Designing an antibody Fv against UPF0225 protein IWH25_09840

This site poses a mixed chemical problem: aromatic and aliphatic side chains that favor burial lie among charged groups and loop backbone that need polar partners. The target is UPF0225 protein IWH25_09840, from Pseudomonadota. All structures and binding outcomes here are predictions, with no affinity measurements behind them.

Target sequence: MGKAAADVCPCGSGQPYAGCCGRWHAGEAAPSAEALMRSRYCAYVLGLHDYLLATWHARTRPATLDEAPTRWLGLEVKRHAATGDDSATVEFVARYRAGGRGHRLHETSRFLREDGRWYYVDGDFAG

Starting design: VH: QITLKESGPTLVKPTQTLTLTCTVSGFAVEFLSVNWIRQPPGKALEWLGVIKSNGDTNYNAAFMSRLTITKDNSKNQVVLTMNNMDPVDTATYYCARLQRPMGSAYFAYWGQGTLVTVSS VL: DIQMTQSPSSLSASVGDRVTITCKASQDIDIYLAWYQQKPGKAPKLLIYDATNRRTGVPDRFSGSGYGTDFTFTISSLQPEDIATYFCQQRYSSTFTFGQGTKLEIK

This is the structural model for those sequences.
Amino acid sequence: MGKAAADVCPCGSGQPYAGCCGRWHAGEAAPSAEALMRSRYCAYVLGLHDYLLATWHARTRPATLDEAPTRWLGLEVKRHAATGDDSATVEFVARYRAGGRGHRLHETSRFLREDGRWYYVDGDFAG
Amino acid sequence: QITLKESGPTLVKPTQTLTLTCTVSGFAVEFLSVNWIRQPPGKALEWLGVIKSNGDTNYNAAFMSRLTITKDNSKNQVVLTMNNMDPVDTATYYCARLQRPMGSAYFAYWGQGTLVTVSS
Amino acid sequence: DIQMTQSPSSLSASVGDRVTITCKASQDIDIYLAWYQQKPGKAPKLLIYDATNRRTGVPDRFSGSGYGTDFTFTISSLQPEDIATYFCQQRYSSTFTFGQGTKLEIK
């Protein structure tokens, strides 16, 4: 376990990690694309590389993750929308520090649900 | 895994319309964004535009008056149309997709490229 | 559009030499710069992203540094297979732009 059960979840929900993204990290299926996206953000914060690969759609998944020194500072979900019965998008801004400077990642991520589980597919750069 | 392949090679005459097809294999193009990028001989790569999974497009302003990118989900293809071709448009044309690890965006997947020659 | 200017336009070096290529952006692009290798007749291959991050599988002799407007790409010990043209690319704006390239040859 990378975090104590009482710590506030890095995803910005305001809930303890154990009752939020920690559930999805422990193996429960995320109930929505937004929940999966938040859990993947937390997985980047906590260095849970196996979780990131396991929740990446098999056909778009990279063989390995690159290691980059990134300190994540926060997440803001802007919008989530169903695009079909088993497809959705989540628009978000993530803040991070790298190279001694603060940065913003603004992405609209796409997700598919297969066999009752959501998977990250790809994203669009928004700036 | 996912592969991209451009049609061609193609010879067009000045003023004619170029049509290139990018055939995507390994995943439904309905859920992917596909970019077009070209490289004139001996010159820099030029990003032309993108068609997003939902069909929305974003074009490089320098080309947008004569550029259209469309998608045919049933054939798993993305189509580039560029009107009023000129010899300066001679280039290798690529379809490509971004790989997006969190905090990054880079063109990790490219087609093999197709030569388009514009000559009288 | 953000203009990307590379220097030098061509470079000749011996096996084992340290090679340095620079890229200058027309405005502050933070760390949002990538370096690509392109061999004749082939599509570009990504080496470095976000200025300093080496893609998995890229040899450690390749590195990148910089932020803002001034960026550097380095090959610490040139190998024969490194003959290629090298490009920078910014991703700060949604209109992606590329440097004009640096041709690298072995003496």
């Amino acid at each position: 376990m990378g975090k104590a059960a009482a710590d506030v979840c890095p995803c910005g929900s305001g809930q303890p990690y154990a009752g939020c993204c920690g559930r999805w990290h422990a193996g429960e299926a995320a109930p929505s694309a937004e929940a999966l996206m938040r859990s993947r953000y937390c997985a980047y914060v906590l260095g849970l590389h196996d979780y990131l690969l396991a929740t990446w759609h098999a056909r778009t998944r990279p063989a390995t993750l690159d290691e980059a020194p990134t300190r994540w500072l926060g997440l803001e979900v802007k919008r989530h929308a169903a695009t079909g019965d088993d497809s959705a998008t989540v628009e978000f801004v993530a803040r991070y520090r790298a190279g001694g400077r603060g940065h913003r990642l603004h992405e609209t991520s796409r997700f598919l649900r297969e066999d009752g589980r959501w998977y990250y597919v790809d994203g669009d750069f928004a700036g | 895994q996912i592969t991209l392949k451009e049609s061609g090679p193609t010879l067009v005459k000045p003023t004619q319309t170029l049509t290139l097809t990018c055939t995507v294999s390994g995943f439904a193009v309905e859920f992917l964004s596909v970019n077009w990028i070209r490289q004139p001989p001996g010159k820099a790569l030029e990003w032309l535009g993108v068609i997003k999974s939902n069909g929305d497009t974003n074009y490089n302003a320098a080309f947008m008056s004569r550029l259209t990118i469309t998608k045919d989900n049933s054939k798993n293809q993305v189509v580039l149309t560029m009107n009023n071709m000129d010899p300066v448009d001679t280039a290798t044309y690529y379809c490509a997709r971004l790989q997006r690890p969190m905090g990054s965006a880079y063109f990790a997947y490219w087609g093999q490229g197709t030569l388009v020659t514009v000559s009288s | 559009d953000i203009q990307m200017t590379q220097s030098p336009s061509s470079l000749s070096a011996s096996v084992g030499d340290r090679v340095t290529i620079t890229c200058k952006a027309s405005q502050d692009i933070d760390i949002y710069l990538a370096w690509y290798q392109q061999k004749p007749g082939k599509a570009p291959k990504l080496l470095i992203y976000d200025a300093t991050n080496r893609r998995t599988g890229v040899p450690d002799r390749f590195s990148g540094s910089g932020y803002g407007t001034d960026f550097t790409f380095t090959i610490s010990s040139l190998q024969p297979e490194d003959i290629a043209t090298y490009f920078c690319q910014q991703r700060y704006s949604s209109t992606f732009t590329f440097g004009q390239g640096t041709k690298l040859e072995i003496k």

HC and LC mark the binder's heavy and light chains, each numbered sequentially rather than by an antibody scheme. Every step modifies the current lead and is compared with it.

Q: What does LC Arg91Met do in CDR-L3?

A: It is predicted to be neutral and is not kept. Arginine only brushes target Tyr96 and Phe125, and methionine brushes Phe125 alone, so the positive charge seems to contribute little.

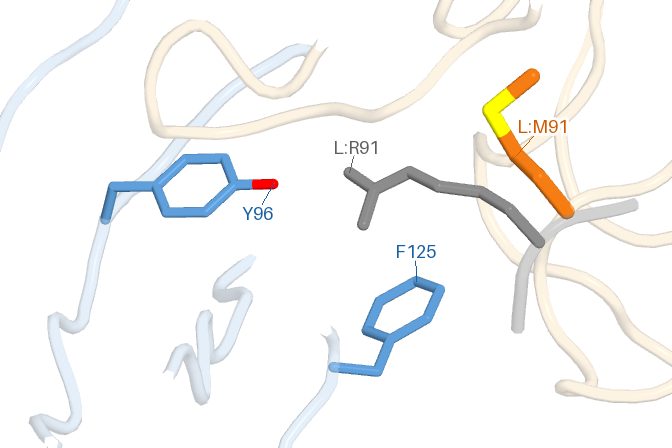
LC Arg91Met near target Tyr96 and Phe125, with the old side chain gray, the new one orange and target residues blue. Dashes in these pictures mark polar contacts in a single prediction; the description keeps to bonds found in a majority of the models.

Q: How does LC Ser93Thr fare in the same loop?

A: It scores level with the current lead, so serine stays. Neither residue makes a lasting target contact, which presumably leaves the added methyl nothing to engage.

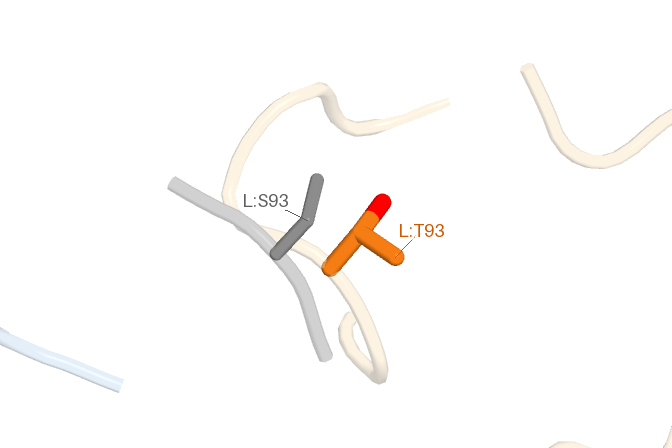
LC Ser93Thr, with no target residue close enough to draw.

Q: What follows from HC Leu32Val in CDR-H1?

A: The modelled interaction gets far weaker. Leucine only grazes target Thr60 and Arg110, yet the shorter valine leaves the binder without a reliable placement. Such light contacts do not explain the loss.

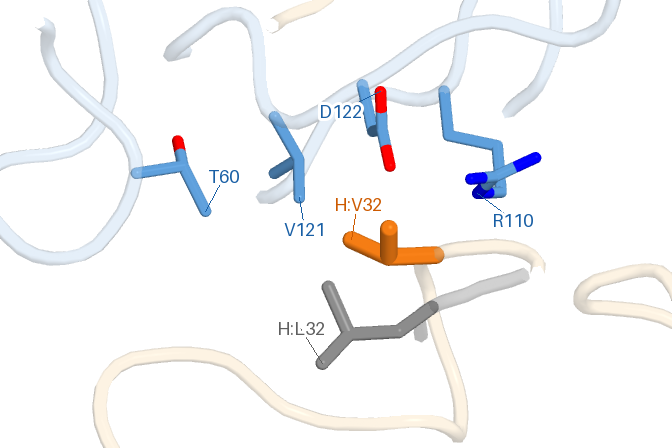
HC Leu32Val laid onto the earlier pose, near target Thr60, Arg110, Val121 and Asp122.

Q: What is the effect of HC Met102Thr in CDR-H3?

A: It is expected to reduce affinity sharply. Methionine nestles among target Tyr41, Tyr44, Trp72, Phe92 and Leu105, and its backbone hydrogen-bonds to Tyr44. The variant has no dependable pose, probably because short, polar threonine cannot fill this hydrophobic pocket.

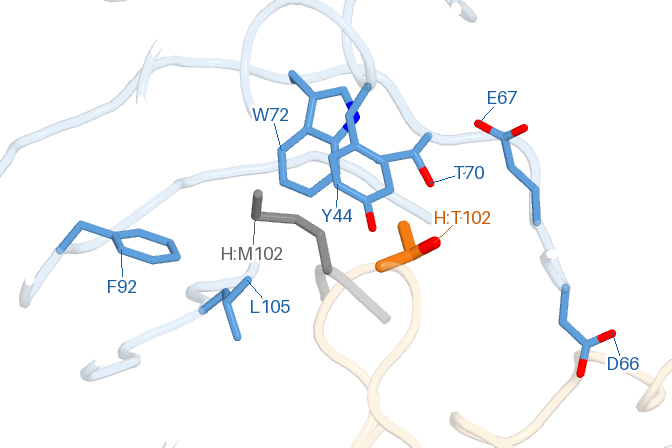
HC Met102Thr with target residues including Tyr44, Trp72, Phe92 and Leu105.

Q: What happens with HC Ser53Ala in CDR-H2?

A: The modelled interaction gets stronger, and this becomes the current lead. Alanine still rests against target Arg110 but gives up serine's hydrogen bond to it, while HC Lys52 loses contact with target Asp124. The contacts do not explain the gain, though the hydroxyl may cost more to desolvate than its bond repays.

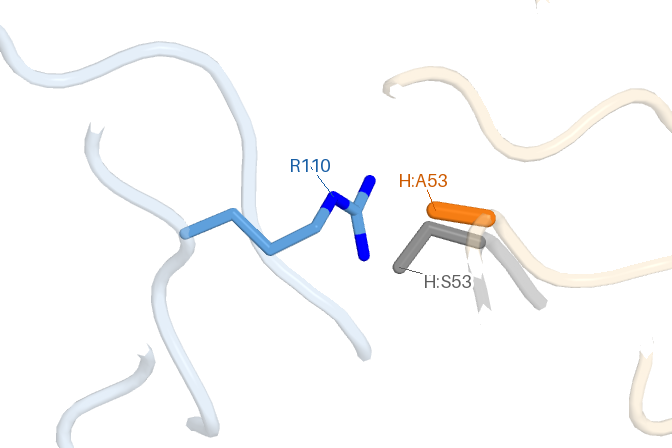
HC Ser53Ala beside target Arg110.

Q: With HC Ala53 in place, how does HC Leu32Val fare?

A: It again scores far below the current lead, with no trustworthy pose. Leucine lightly touches target Thr60, Arg110 and Asp122, so its importance may lie in shaping CDR-H1.

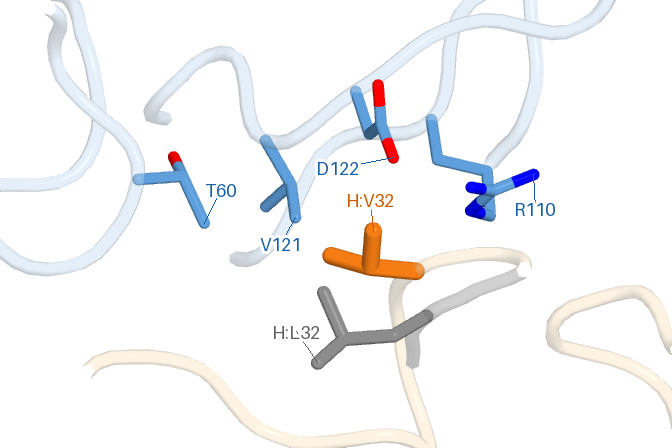
HC Leu32Val overlaid on the earlier pose, with target Thr60, Arg110, Val121 and Asp122.

Q: What do LC Tyr32Val and LC Ser93Ile do together?

A: The pair is predicted to be strongly deleterious. Beforehand, the CDR-L1 tyrosine hydrogen-bonds to the backbone of target Arg104 and the serine skims target Phe125; afterward, the binding mode is uncertain. Losing the ring may matter, but neither mutation is tested alone.

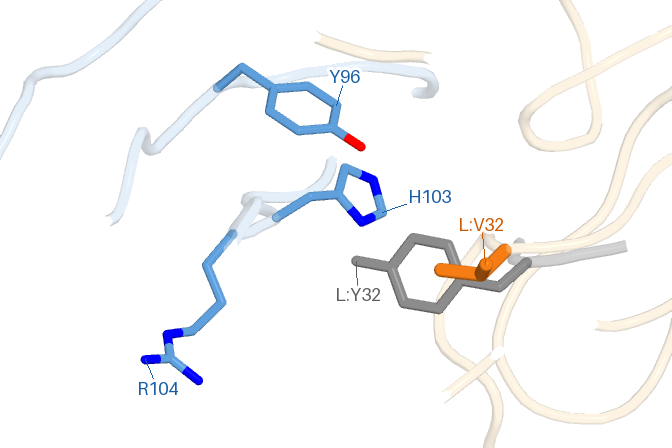
LC Tyr32Val near target Tyr96, His103 and Arg104.

Q: What does LC Asp50Asn do in CDR-L2?

A: Predicted affinity falls steeply. Aspartate has only marginal contact with target Tyr96, and the asparagine variant cannot be placed reliably. Their similar size suggests that the carboxylate matters, although the contacts do not show why.

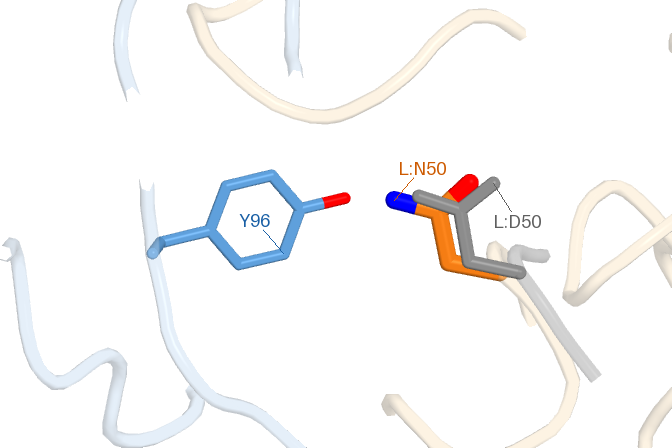
LC Asp50Asn beside target Tyr96.

Q: How does LC Ser94Gly fare in CDR-L3?

A: It scores far below the current lead. Serine only grazes target Phe125, yet glycine yields no convincing pose. Added backbone freedom might unsettle the loop.

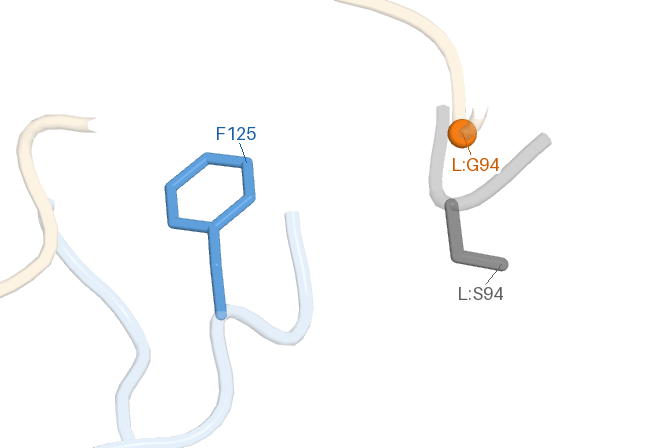
LC Ser94Gly beside target Phe125.

Q: What follows from HC Phe31Ile in CDR-H1?

A: It is expected to reduce affinity. Both residues contact target Leu112 and make a backbone hydrogen bond to target Arg110, and HC Lys52 regains target Asp124. These contacts leave the decline unexplained; isoleucine's branch near the backbone may fit poorly.

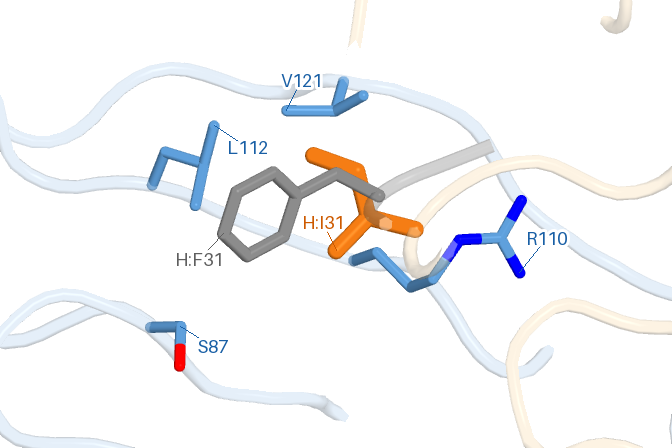
HC Phe31Ile among target Ser87, Arg110, Leu112 and Val121.

Q: What do HC Phe31Leu and LC Tyr32Phe do together?

A: They are predicted to be beneficial, and both join the current lead. HC Leu31 keeps the links to target Arg110 and Leu112 and adds Thr60 and Val121, suggesting a good fit to this largely nonpolar patch. LC Phe32 loses tyrosine's bond to the target Arg104 backbone and lightly meets Tyr96 and His103.

The pose also shifts. HC Ile2 reaches target Pro62, HC Ala28 meets target Arg59 with a backbone-to-backbone hydrogen bond, and HC Phe27 draws away from target His57, Arg59 and Leu112. Neither mutation can take sole credit.

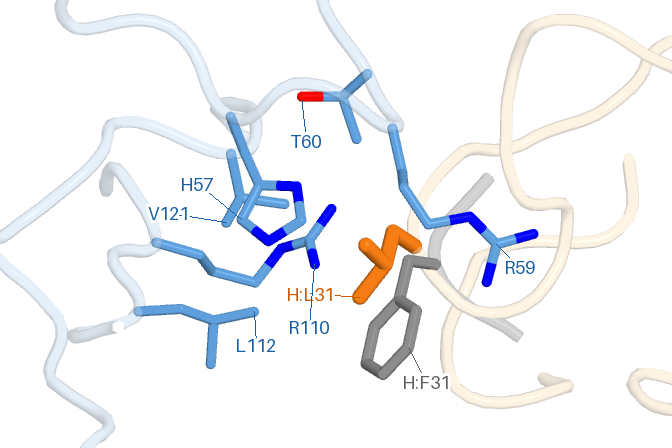
HC Phe31Leu, with the old binder laid onto the new pose, near target Thr60, Arg110, Leu112 and Val121.

Q: What is the effect of HC Pro101Gln in CDR-H3?

A: It is expected to enhance affinity and is carried forward. Proline scarcely reaches target Tyr44, whereas glutamine lies against Tyr44, Leu65 and Asp66 and hydrogen-bonds to the Asp66 backbone. Neighboring HC Met102 also recovers its backbone bond to target Tyr44. A longer, polar residue seems to suit this target loop, and removing proline's constraint may help too.

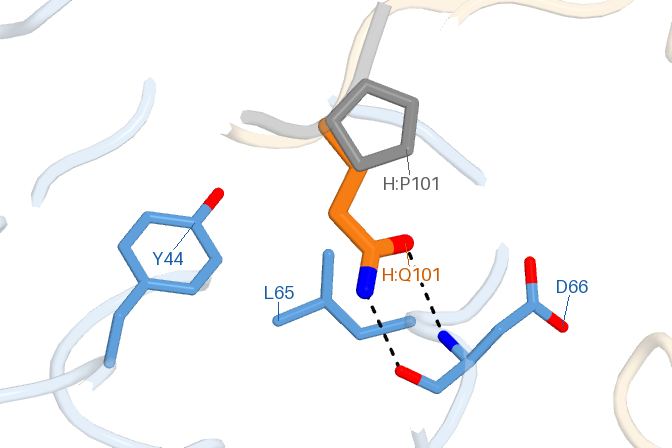
HC Pro101Gln with target Tyr44, Leu65 and Asp66.

Q: What happens with HC Arg100Asn next door?

A: The modelled interaction gets weaker. Asparagine preserves arginine's hydrogen bond to the target Gly123 backbone and its contact with Phe125. However, HC Gln101 loses its packing against target Asp66, and HC Met102 its bond to target Tyr44, so the cost may come through the neighbors.

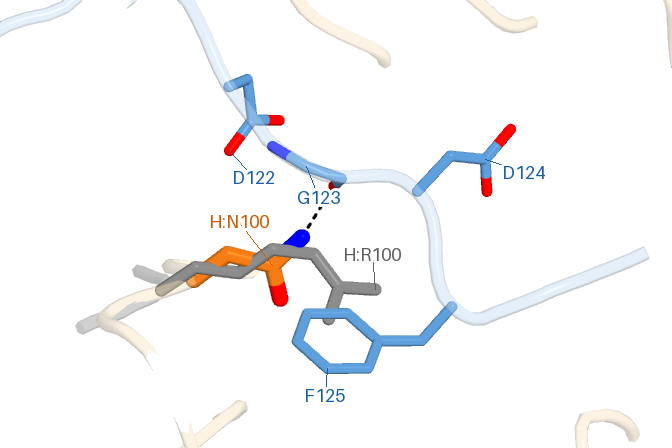
HC Arg100Asn near target Asp122, Gly123, Asp124 and Phe125.

Q: How do HC Leu32Tyr and LC Arg91Val fare together?

A: They score far below the current lead. The leucine now sits against target Thr60 and Asp122, the arginine has no persistent target partner, and the variant's pose is unresolved. Tyrosine may crowd a sensitive position, but the two effects cannot be separated.

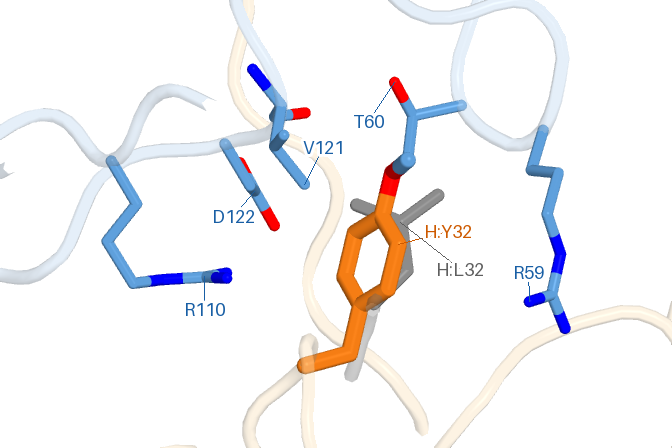
HC Leu32Tyr among target Arg59, Thr60, Arg110, Val121 and Asp122.

Q: What does HC Phe27Ile do in CDR-H1?

A: Predicted affinity is about unchanged, so phenylalanine stays. Isoleucine engages target Arg59 more fully, and the pose shifts. HC Ser33 gains a hydrogen bond to target Asp124, HC Ala53 a contact with target Arg110, and HC Arg97 a salt bridge to target Asp122. Meanwhile HC Ile2 leaves target Pro62 and HC Ala28 leaves target Arg59, apparently offsetting the gains.

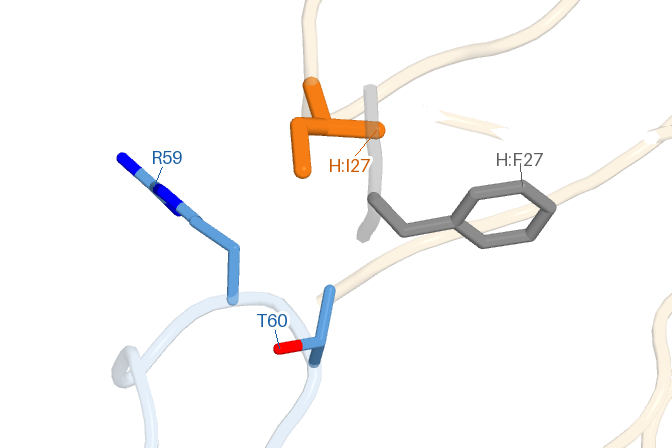
HC Phe27Ile, with the old binder laid onto the new pose, beside target Arg59 and Thr60.

Q: What follows from LC Asn53Ile in CDR-L2?

A: It is predicted to be deleterious. Asparagine skims target Ala68 and Pro69, while isoleucine settles against Ala68. HC Arg100 gains a salt bridge to target Glu107, and hydrogen bonds form from HC Gln101 to the target Thr64 backbone and from LC Tyr49 to target Asp66. Yet HC Ile2 and HC Ala28 lose their hold on target Pro62 and Arg59, which may outweigh these additions.

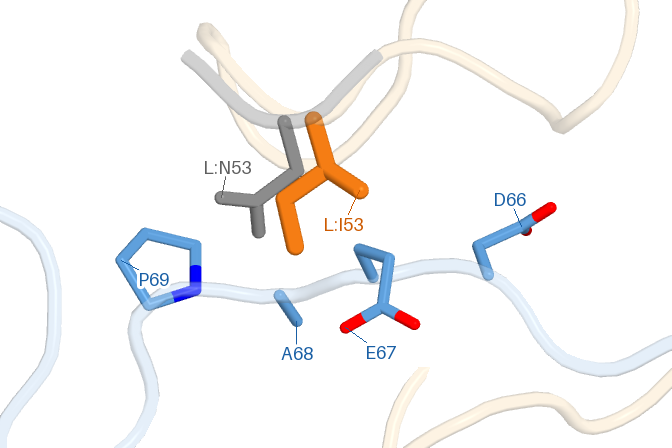
LC Asn53Ile near target Asp66, Glu67, Ala68 and Pro69.

The best design carries HC Phe31Leu, HC Ser53Ala, HC Pro101Gln and LC Tyr32Phe. It scores far above the start and has a confidently predicted interface.

Final design: VH: QITLKESGPTLVKPTQTLTLTCTVSGFAVELLSVNWIRQPPGKALEWLGVIKANGDTNYNAAFMSRLTITKDNSKNQVVLTMNNMDPVDTATYYCARLQRQMGSAYFAYWGQGTLVTVSS VL: DIQMTQSPSSLSASVGDRVTITCKASQDIDIFLAWYQQKPGKAPKLLIYDATNRRTGVPDRFSGSGYGTDFTFTISSLQPEDIATYFCQQRYSSTFTFGQGTKLEIK

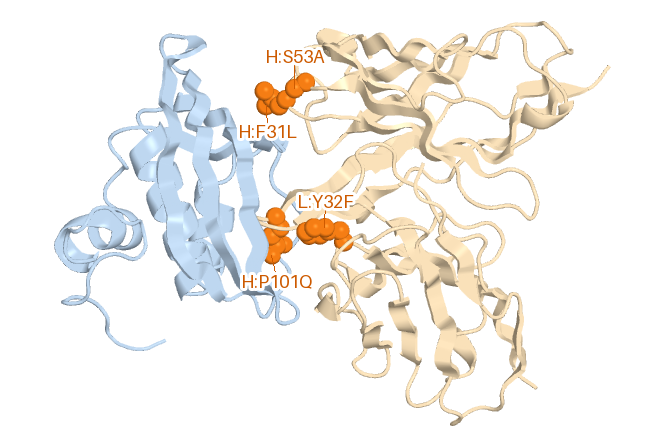
The final complex, with the target pale blue, the binder pale orange and side chains that differ from the start as orange spheres.

For this target, the predictions favor a long hydrophobic side chain in the aromatic pocket, supplied by HC Met102, with HC Gln101 bonding to loop backbone and HC Arg100 retained alongside. They also favor leucine at HC 32, small, nonpolar alanine at HC 53, and HC Leu31 paired with aromatic LC Phe32. Polar contacts complete the modelled interface: LC Asp30 meets target Arg101 and His103, while HC Tyr106 and LC Thr56 bond to target Asp66.

The predictions disfavor the beta-branched choices HC Ile31, HC Val32, HC Thr102 and LC Ile53, as well as asparagine at HC 100 or LC 50 and glycine at LC 94. They also favor caution with residues that make little target contact, since even a conservative mutation there can be costly.